# A nanobody against Desulforhopalus singaporensis glutaredoxin

Target glutaredoxin sequence: MAGSYPQIKLYAVSTCSHCRALMEFLQQNRLPFEFVYVDELLGEERRDTIKKVKQVNKRCSFPTTVIGEAVVVGFKEDELKEVLGI

Starting nanobody sequence: DVQLVESGGGLVNPGGSLRLSCAASGRTFSEYVFGWFRQAPGKEREFVVAIFRDGFTYDAVSLEGRFTISRDNAKNTVYLQINSLRPEDTAVYYCASRRRRSIILGGRPEYFDYWGQGTLVTVSS

Predicted structure:
Amino acid sequence: MAGSYPQIKLYAVSTCSHCRALMEFLQQNRLPFEFVYVDELLGEERRDTIKKVKQVNKRCSFPTTVIGEAVVVGFKEDELKEVLGI
Amino acid sequence: DVQLVESGGGLVNPGGSLRLSCAASGRTFSEYVFGWFRQAPGKEREFVVAIFRDGFTYDAVSLEGRFTISRDNAKNTVYLQINSLRPEDTAVYYCASRRRRSIILGGRPEYFDYWGQGTLVTVSS
Repeated sequence: MAGSYPQIKLYAVSTCSHCRALMEFLQQNRLPFEFVYVDELLGEERRDTIKKVKQVNKRCSFPTTVIGEAVVVGFKEDELKEVLGI
Repeated sequence: DVQLVESGGGLVNPGGSLRLSCAASGRTFSEYVFGWFRQAPGKEREFVVAIFRDGFTYDAVSLEGRFTISRDNAKNTVYLQINSLRPEDTAVYYCASRRRRSIILGGRPEYFDYWGQGTLVTVSS
């Protein structure tokens, strides 16, 4: 059975504590998500990923979380809960 | 350029616990992401859990947190702790690794470069 929550895509940096906290928040709430450590990408893949982040967050800051059509910039727990319906 | 050997599988009772080991040989153990996968008879290989270089762990939601990965960099060993064992956990369990840092999309097997031979876990009925 497919889950009832939207697809979650997280753009993160591996040395970012707020990114780590957000990922732990999602795990604690048993929410499946996909993520990428942008700082660990190379070459064209890194450039393309940065372009994708800028399309939804022009400051290109991290974490940036895409939840369906919504975007949450930063680790904003209350905003995340509202968007995710939890 | 890493070899992975799993051990610790066997026959266990439902509700029990089991700890699997994955010995890694080769250079730069600390630079690898490690994961555990499993394959039940007639099923596709299924992601269980992964541990990243920075210590972050990511597990399959369907497994309800019953599977915990850890790593011991001094012993070049990765562990899988399996709790509250159920008959549907019967499978061959594989240790996998990836040297390069890259995109991790849901723990898909195509993102892992090196694989062990597997160790069988059988949960009695």

The target site centres on a strand running from Glu34 to Tyr37. Nearby lie a loop from Arg30 to Phe33, a helix carrying Arg20, Met23 and Gln27, and a patch around Glu40 and Leu41. The nanobody initially meets the helix and loop mainly with CDR2, and the strand with both CDR2 and CDR3.

Numbering is sequential along each chain, without an antibody scheme, and residues belong to the binder unless assigned to the target. Each variant is built on and compared with the incumbent, the best design so far. All structures and binding effects here are computed, and only experiments could confirm them.

## The CDR2 face and its CDR3 neighbours

Problem: What happens when F56M and Y58H in CDR2 join R108H in CDR3?

Solution: The variant underperforms badly in silico. In the incumbent, Phe56 rests against target Arg20, Met23, Gln27 and Phe35, while Tyr58 packs against target Phe33 and hydrogen-bonds to its backbone. Arg108 only grazes target Glu34. The variant has no reliable pose. Flexible methionine and polar histidine may cover this surface less well, but no mutation is isolated.

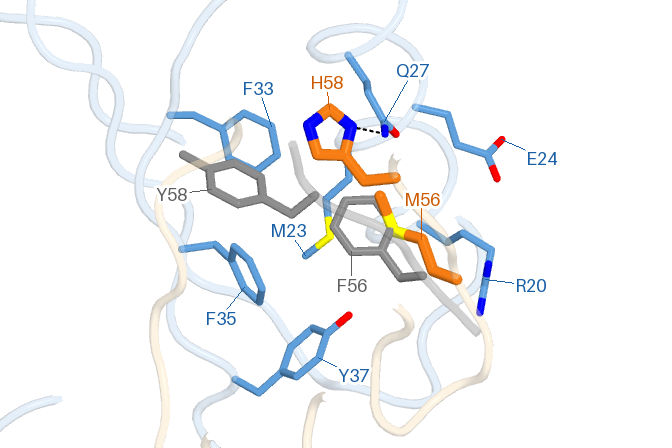
F56M and Y58H near target Arg20, Met23, Gln27 and Phe33, with old side chains in gray, new ones in orange and target residues in blue. Here and below, any dashes link polar atoms that lie close in one sampled model; the text goes by what most predictions agree on, which may be fewer bonds.

Problem: What does I103V do in CDR3?

Solution: It gives a poorer predicted binder. Ile103 lies against target Val36, and with valine the model finds no convincing placement. The extra carbon of isoleucine may be needed to fill this hydrophobic contact.

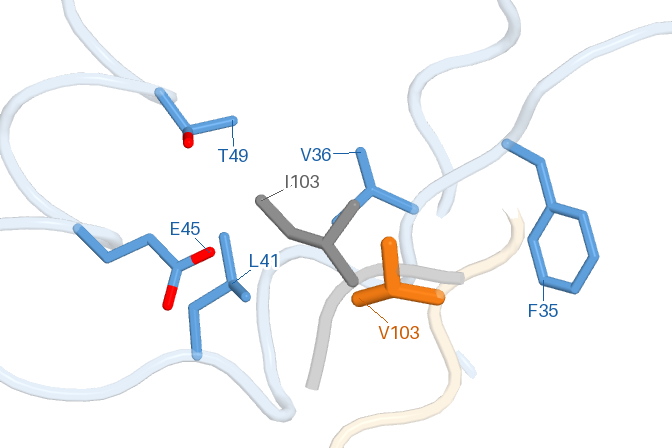
I103V beside target Val36 and Leu41.

Problem: How does D54Q in CDR2 fare?

Solution: Predicted binding weakens. Asp54 hydrogen-bonds to target Tyr37 and, through its backbone, to target Arg20. Glutamine is longer and uncharged, which may suit that spacing poorly, though the variant's pose is too uncertain to tell.

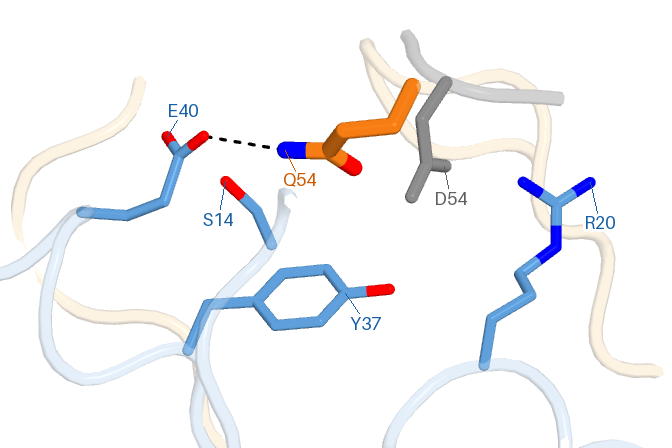
D54Q near target Arg20 and Tyr37.

Problem: What comes of combining F52Y, T57Y and Y58M in CDR2?

Solution: Together they underperform in silico. Phe52 sits against target Phe35, Thr57 brushes target Gln27, and Tyr58 engages target Phe33. The mutations add a hydroxyl, add bulk and remove a ring, respectively, but without a dependable pose their effects cannot be separated.

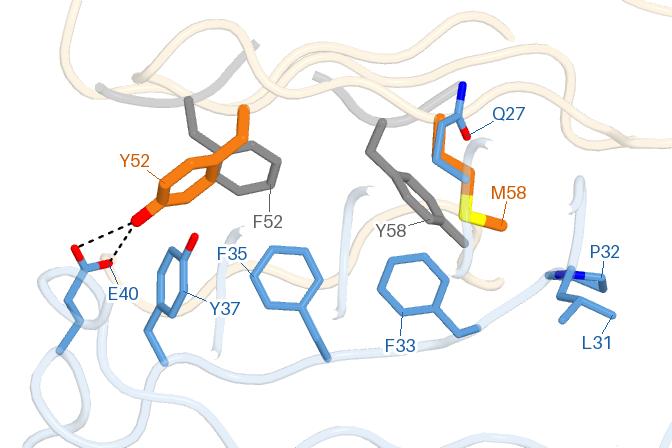
F52Y and Y58M near target Gln27, Phe33 and Phe35.

## CDR3 along the target strand

Problem: What is the effect of R101S in CDR3?

Solution: The variant is level with the incumbent in silico and is not kept. Arg101 only skims target Glu40, and serine similarly skims target Tyr37 and Glu40. Ile104 loses its packing against target Phe35. The positive charge at 101 seems to contribute little here.

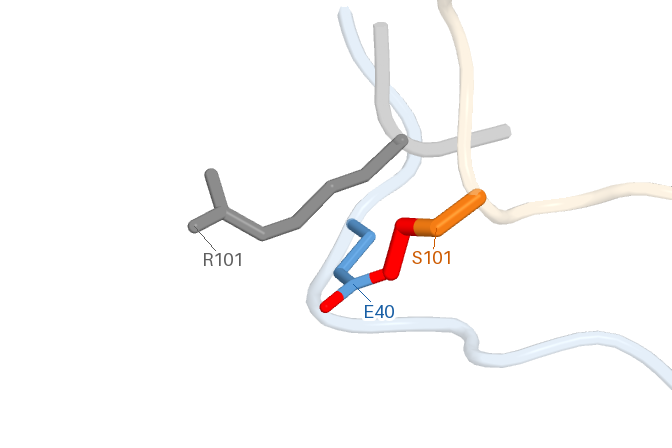
R101S beside target Glu40.

Problem: How do S102A, I103K and L105H perform together in CDR3?

Solution: They make a poorer predicted binder, with no trustworthy pose. Ser102 lies lightly against target Glu40 and Leu41, Ile103 against target Val36, and Leu105 against target Glu34. Placing charged lysine at a hydrophobic contact could be costly, although the other mutations may share the responsibility.

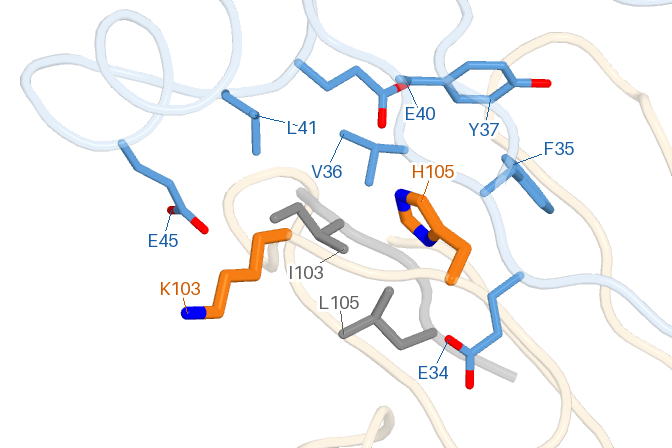
I103K and L105H near target Glu34, Val36 and Leu41.

Problem: What follows from F56P and Y58V in CDR2, with S102G in CDR3?

Solution: Predicted binding falls sharply, and the model cannot settle on a complex. The rings covering the target's helix and Phe33 are gone, as is the small side chain near target Glu40. Proline also restricts the backbone while glycine loosens it, so altered loop shapes may add to the lost packing.

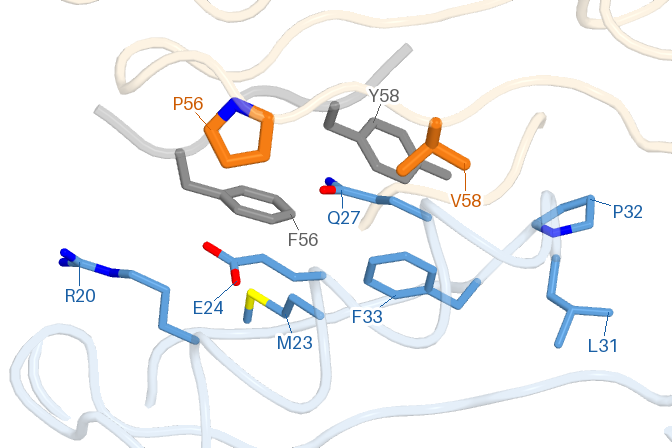
F56P and Y58V near target Arg20, Met23, Gln27 and Phe33.

Problem: What does R101H do in CDR3?

Solution: It performs about the same in silico, so the incumbent stays. Histidine, like arginine, makes only glancing contact with target Glu40. Framework Ala60 gains a backbone hydrogen bond to target Arg30, without evident benefit.

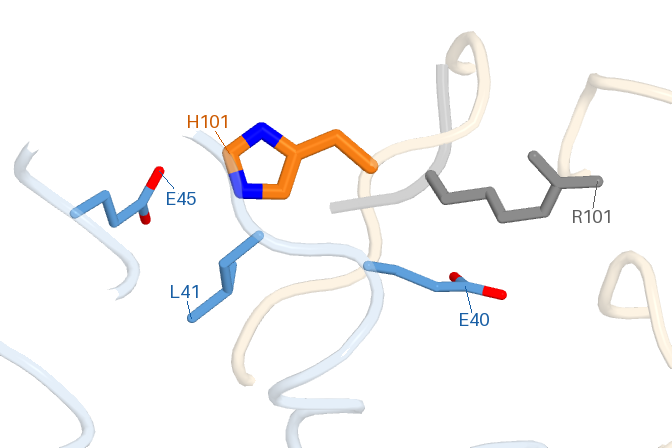
R101H near target Glu40 and Leu41.

Problem: How does I104V in CDR3 compare?

Solution: Predicted binding is essentially unchanged, and the mutation is not adopted. Valine keeps isoleucine's packing against target Phe35 and adds a hydrogen bond between the two backbones. These similar branched side chains appear interchangeable here.

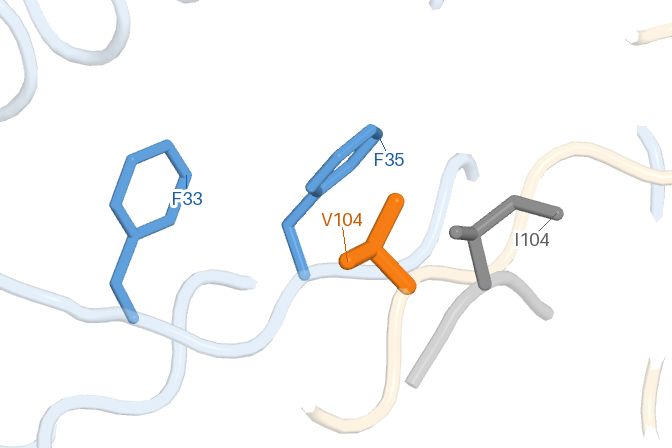
I104V beside target Phe33 and Phe35.

Problem: And what about I104W at the same position?

Solution: This variant outperforms in silico and becomes the incumbent. Tryptophan also packs against target Phe35 and pairs with its backbone. Since valine makes that bond too, the broad indole ring is the likelier source of the gain. Elsewhere, Ala60 gains its backbone bond to target Arg30, Asp59 loses a salt bridge to the same residue, and Leu105 stops packing against target Glu34.

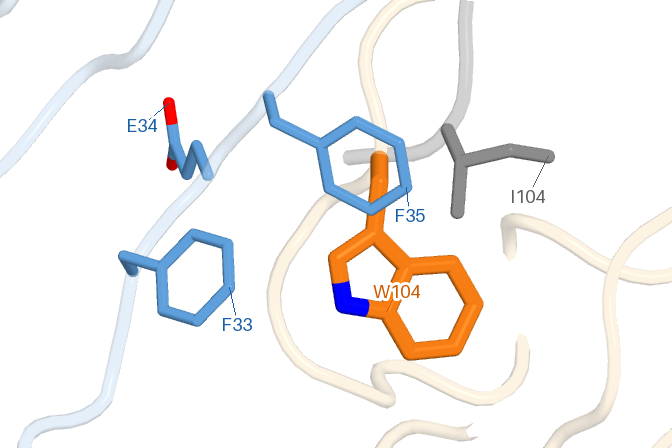
I104W beside target Phe33, Glu34 and Phe35.

## Near target Tyr37 and Glu40

Problem: What happens with D54S in CDR2 plus R101S and G106P in CDR3?

Solution: The combination underperforms in silico. In the current incumbent, Asp54 forms a salt bridge with target Arg20, and Arg101 with target Glu40. Both bridges disappear, although Ser54 keeps the contacts with target Tyr37 and bonds to target Arg20 through its backbone. Pro106 loses glycine's faint contact with target Phe33, and Asp59 regains its bridge. Lost charge pairing or a stiffer loop could be responsible.

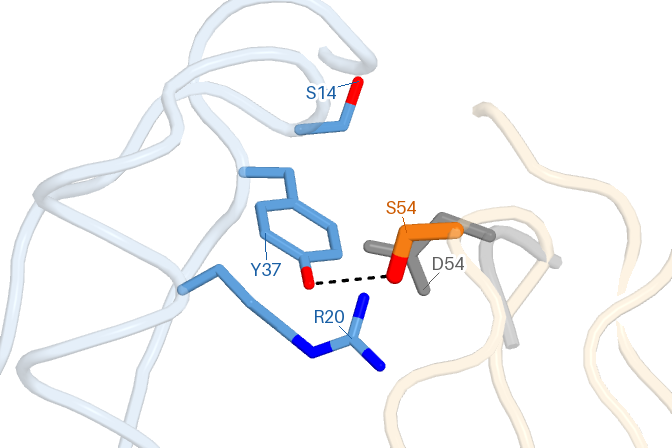
D54S near target Ser14, Arg20 and Tyr37.

Problem: What does R101L alone do in CDR3?

Solution: It yields a better predicted binder and is carried forward. Leucine gives up the bridge to target Glu40 and hardly contacts it, and Asp54 loses its bridge too. However, Ser102 now pairs backbones with target Tyr37 and hydrogen-bonds to the backbone of target Glu40, while Asp59 bonds to target Gln27. Leucine may help indirectly by seating the loop along the strand, an effect not seen with serine or histidine before Trp104 was present.

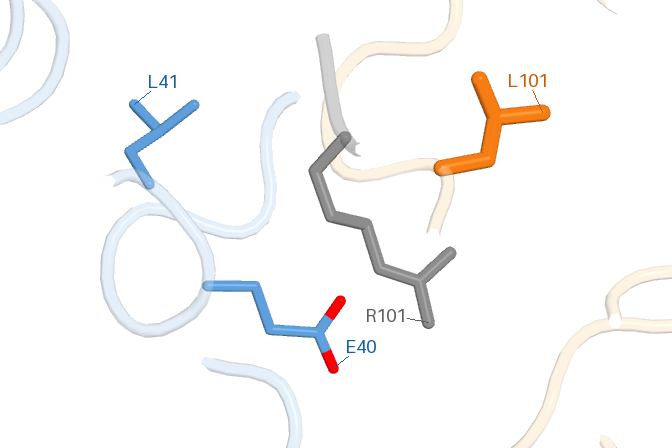
R101L beside target Glu40 and Leu41.

## Around target Phe33 and Phe35

Problem: How does Y58L in CDR2 fare?

Solution: It underperforms in silico. Tyr58 packs against target Gln27 and Phe33 and bonds to the latter's backbone, whereas leucine keeps only the Phe33 packing. Phe56 gains target Glu24 but loses target Phe35, Asp54 stops packing against target Tyr37, and Ser102 loses its bond to target Glu40. The interface seems to loosen beyond the mutation itself.

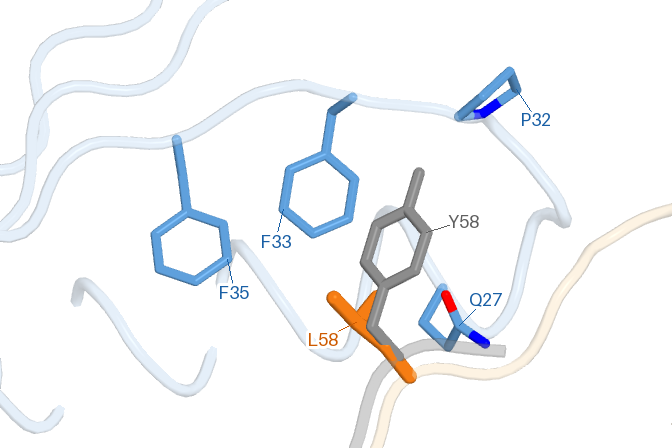
Y58L near target Gln27, Phe33 and Phe35.

Problem: What if Y58L comes with L105R and Y111D in CDR3?

Solution: The variant outperforms in silico, and all three mutations enter the incumbent. Leu58 still lacks tyrosine's hydrogen bond but now packs against target Gln27, Phe33 and Phe35. Arg105 lies against target Glu34, as Leu105 does in the preceding incumbent. Its charge may complement the glutamate, though no salt bridge is modelled. Neither residue at 111 holds a steady target contact. Phe56 loses target Gln27, and Ser102 loses target Leu41. Since Y58L alone underperforms, the gain presumably needs one or both CDR3 mutations.

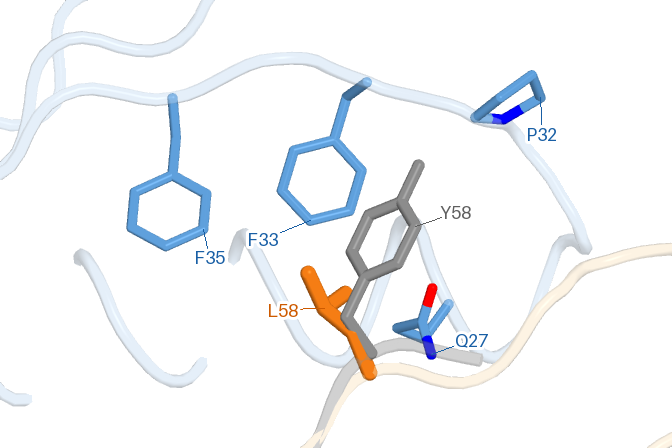
Y58L, from the combined variant, near target Gln27, Pro32, Phe33 and Phe35.

Problem: What does the reversion W104I do in CDR3?

Solution: It makes a much poorer predicted binder. Isoleucine retains both the packing and the backbone bond with target Phe35, while Ser102 loses its bond to target Glu40. The contacts alone hardly explain so large a drop, which suggests that the extent of tryptophan's surface matters.

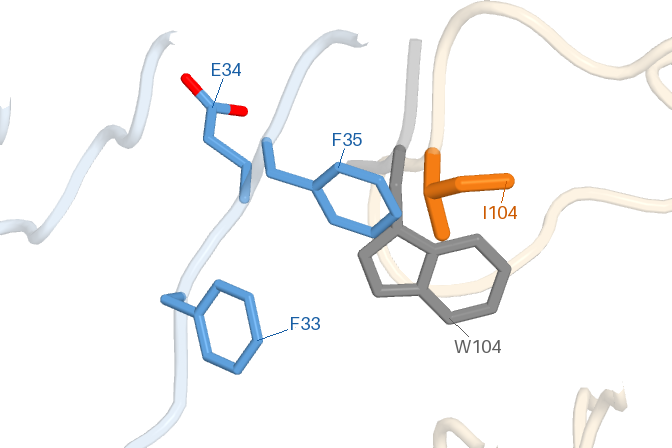
W104I beside target Phe33, Glu34 and Phe35.

## Across the helix and strand

Problem: How do F56Q and L58N in CDR2 perform with S102V in CDR3?

Solution: They underperform by a wide margin in silico. Gln56 keeps target Met23 but loses target Arg20, and Asn58 merely brushes target Gln27 and Phe33. Val102 keeps the backbone pairing with target Tyr37 and adds packing against target Leu41, but has no hydroxyl to bond to target Glu40. Asp54 also loses its backbone bond to target Arg20. Polar amides plausibly cover the hydrophobic patch poorly, though no single cause is established.

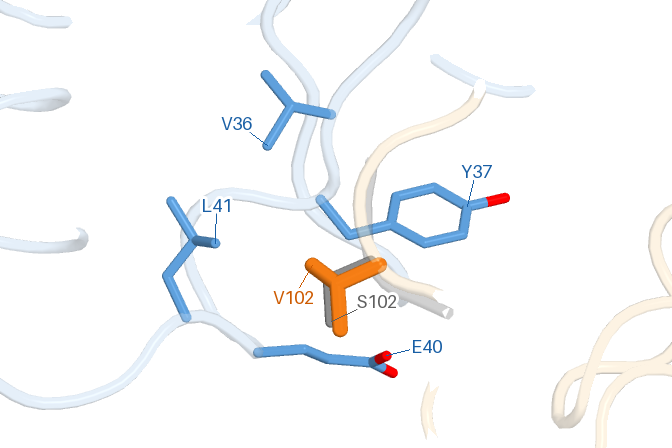
S102V near target Tyr37, Glu40 and Leu41.

Problem: What results from F56L in CDR2 with S102R and R105S in CDR3?

Solution: The result is a far poorer predicted binder. Leu56 retains target Arg20 and Met23 and adds target Phe35. Arg102 preserves serine's contacts and adds target Leu41. Only Ser105 clearly loses contact, scarcely reaching target Glu34. That loss may matter, but so may the missing ring at 56 or the bulk at 102.

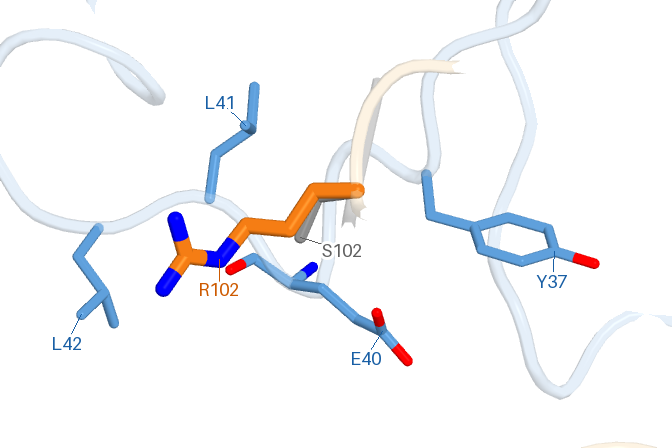
S102R near target Tyr37, Glu40 and Leu41.

Problem: How does W104V in CDR3 compare?

Solution: It underperforms heavily in silico. Valine preserves both kinds of contact with target Phe35. Around target Gln27, Phe56 gains packing, Thr57 gains a backbone bond, and Asp59 switches to bonding through its backbone. These changes do not explain the drop, but as with isoleucine, a small branched side chain seems unable to replace the indole.

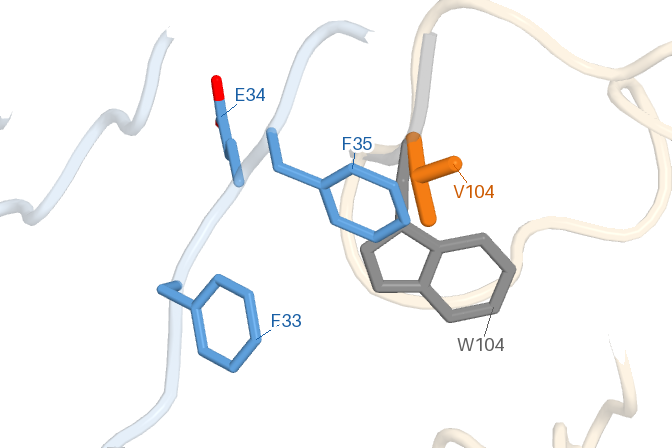
W104V beside target Phe33, Glu34 and Phe35.

Problem: What is the effect of D54T in CDR2?

Solution: Predicted binding declines. Threonine keeps the contacts with target Tyr37 and the backbone bond to target Arg20, and adds packing against target Ser14. It cannot form the salt bridge that Asp54 again makes with target Arg20 in this incumbent. A negative charge here probably helps, consistent with the glutamine and serine variants, even though the bridge comes and goes between models.

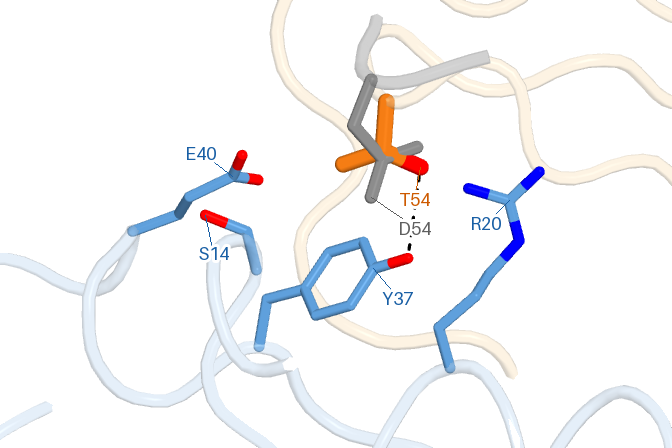
D54T near target Ser14, Arg20 and Tyr37.

## What this target wants from a binder

The best design carries Y58L, R101L, I104W, L105R and Y111D. It is a far better predicted binder than the start, with a modelled interface of moderate confidence.

Final nanobody sequence: DVQLVESGGGLVNPGGSLRLSCAASGRTFSEYVFGWFRQAPGKEREFVVAIFRDGFTLDAVSLEGRFTISRDNAKNTVYLQINSLRPEDTAVYYCASRRRLSIWRGGRPEDFDYWGQGTLVTVSS

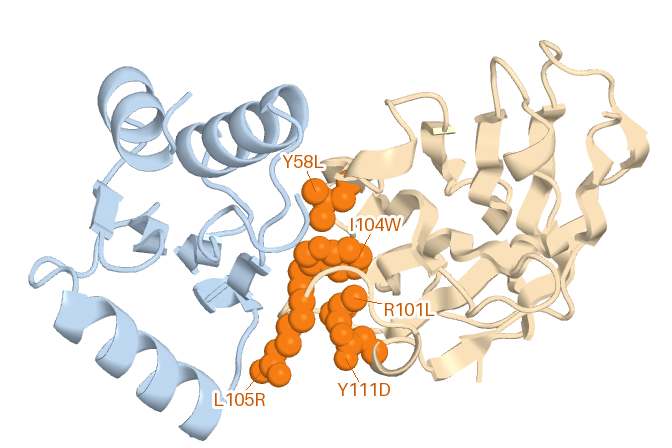
The final complex, with the target in pale blue, the binder in pale orange and side chains that differ from the start as orange spheres.

The predictions favor a CDR3 that pairs with the target's strand through the backbones of Ser102 and Trp104. The clearest side-chain preference is for tryptophan at 104, against target Phe35. Isoleucine is preferred to valine at 103, against target Val36, and leucine to arginine at 101. Arg105 beside target Glu34 is supported only as part of a combination.

In CDR2, they favor aspartate at 54, between target Arg20 and Tyr37, and a hydrophobic face made of Phe52, Phe56 and position 58, although mutations at 52 and 56 are never tested alone. Leucine at 58 is favored only in company with L105R and Y111D. At the edges of the final model, Arg53 bridges to target Glu40, and Asp59, Ala60 and Val61 hold target Arg30, though these positions go untested.

The predictions argue against shrinking the side chains at 103 or 104, neutralizing Asp54, or making 56 and 58 polar together. They also give little reason to choose a mutation for its added contacts alone, since a variant can gain contacts and still be a poorer predicted binder.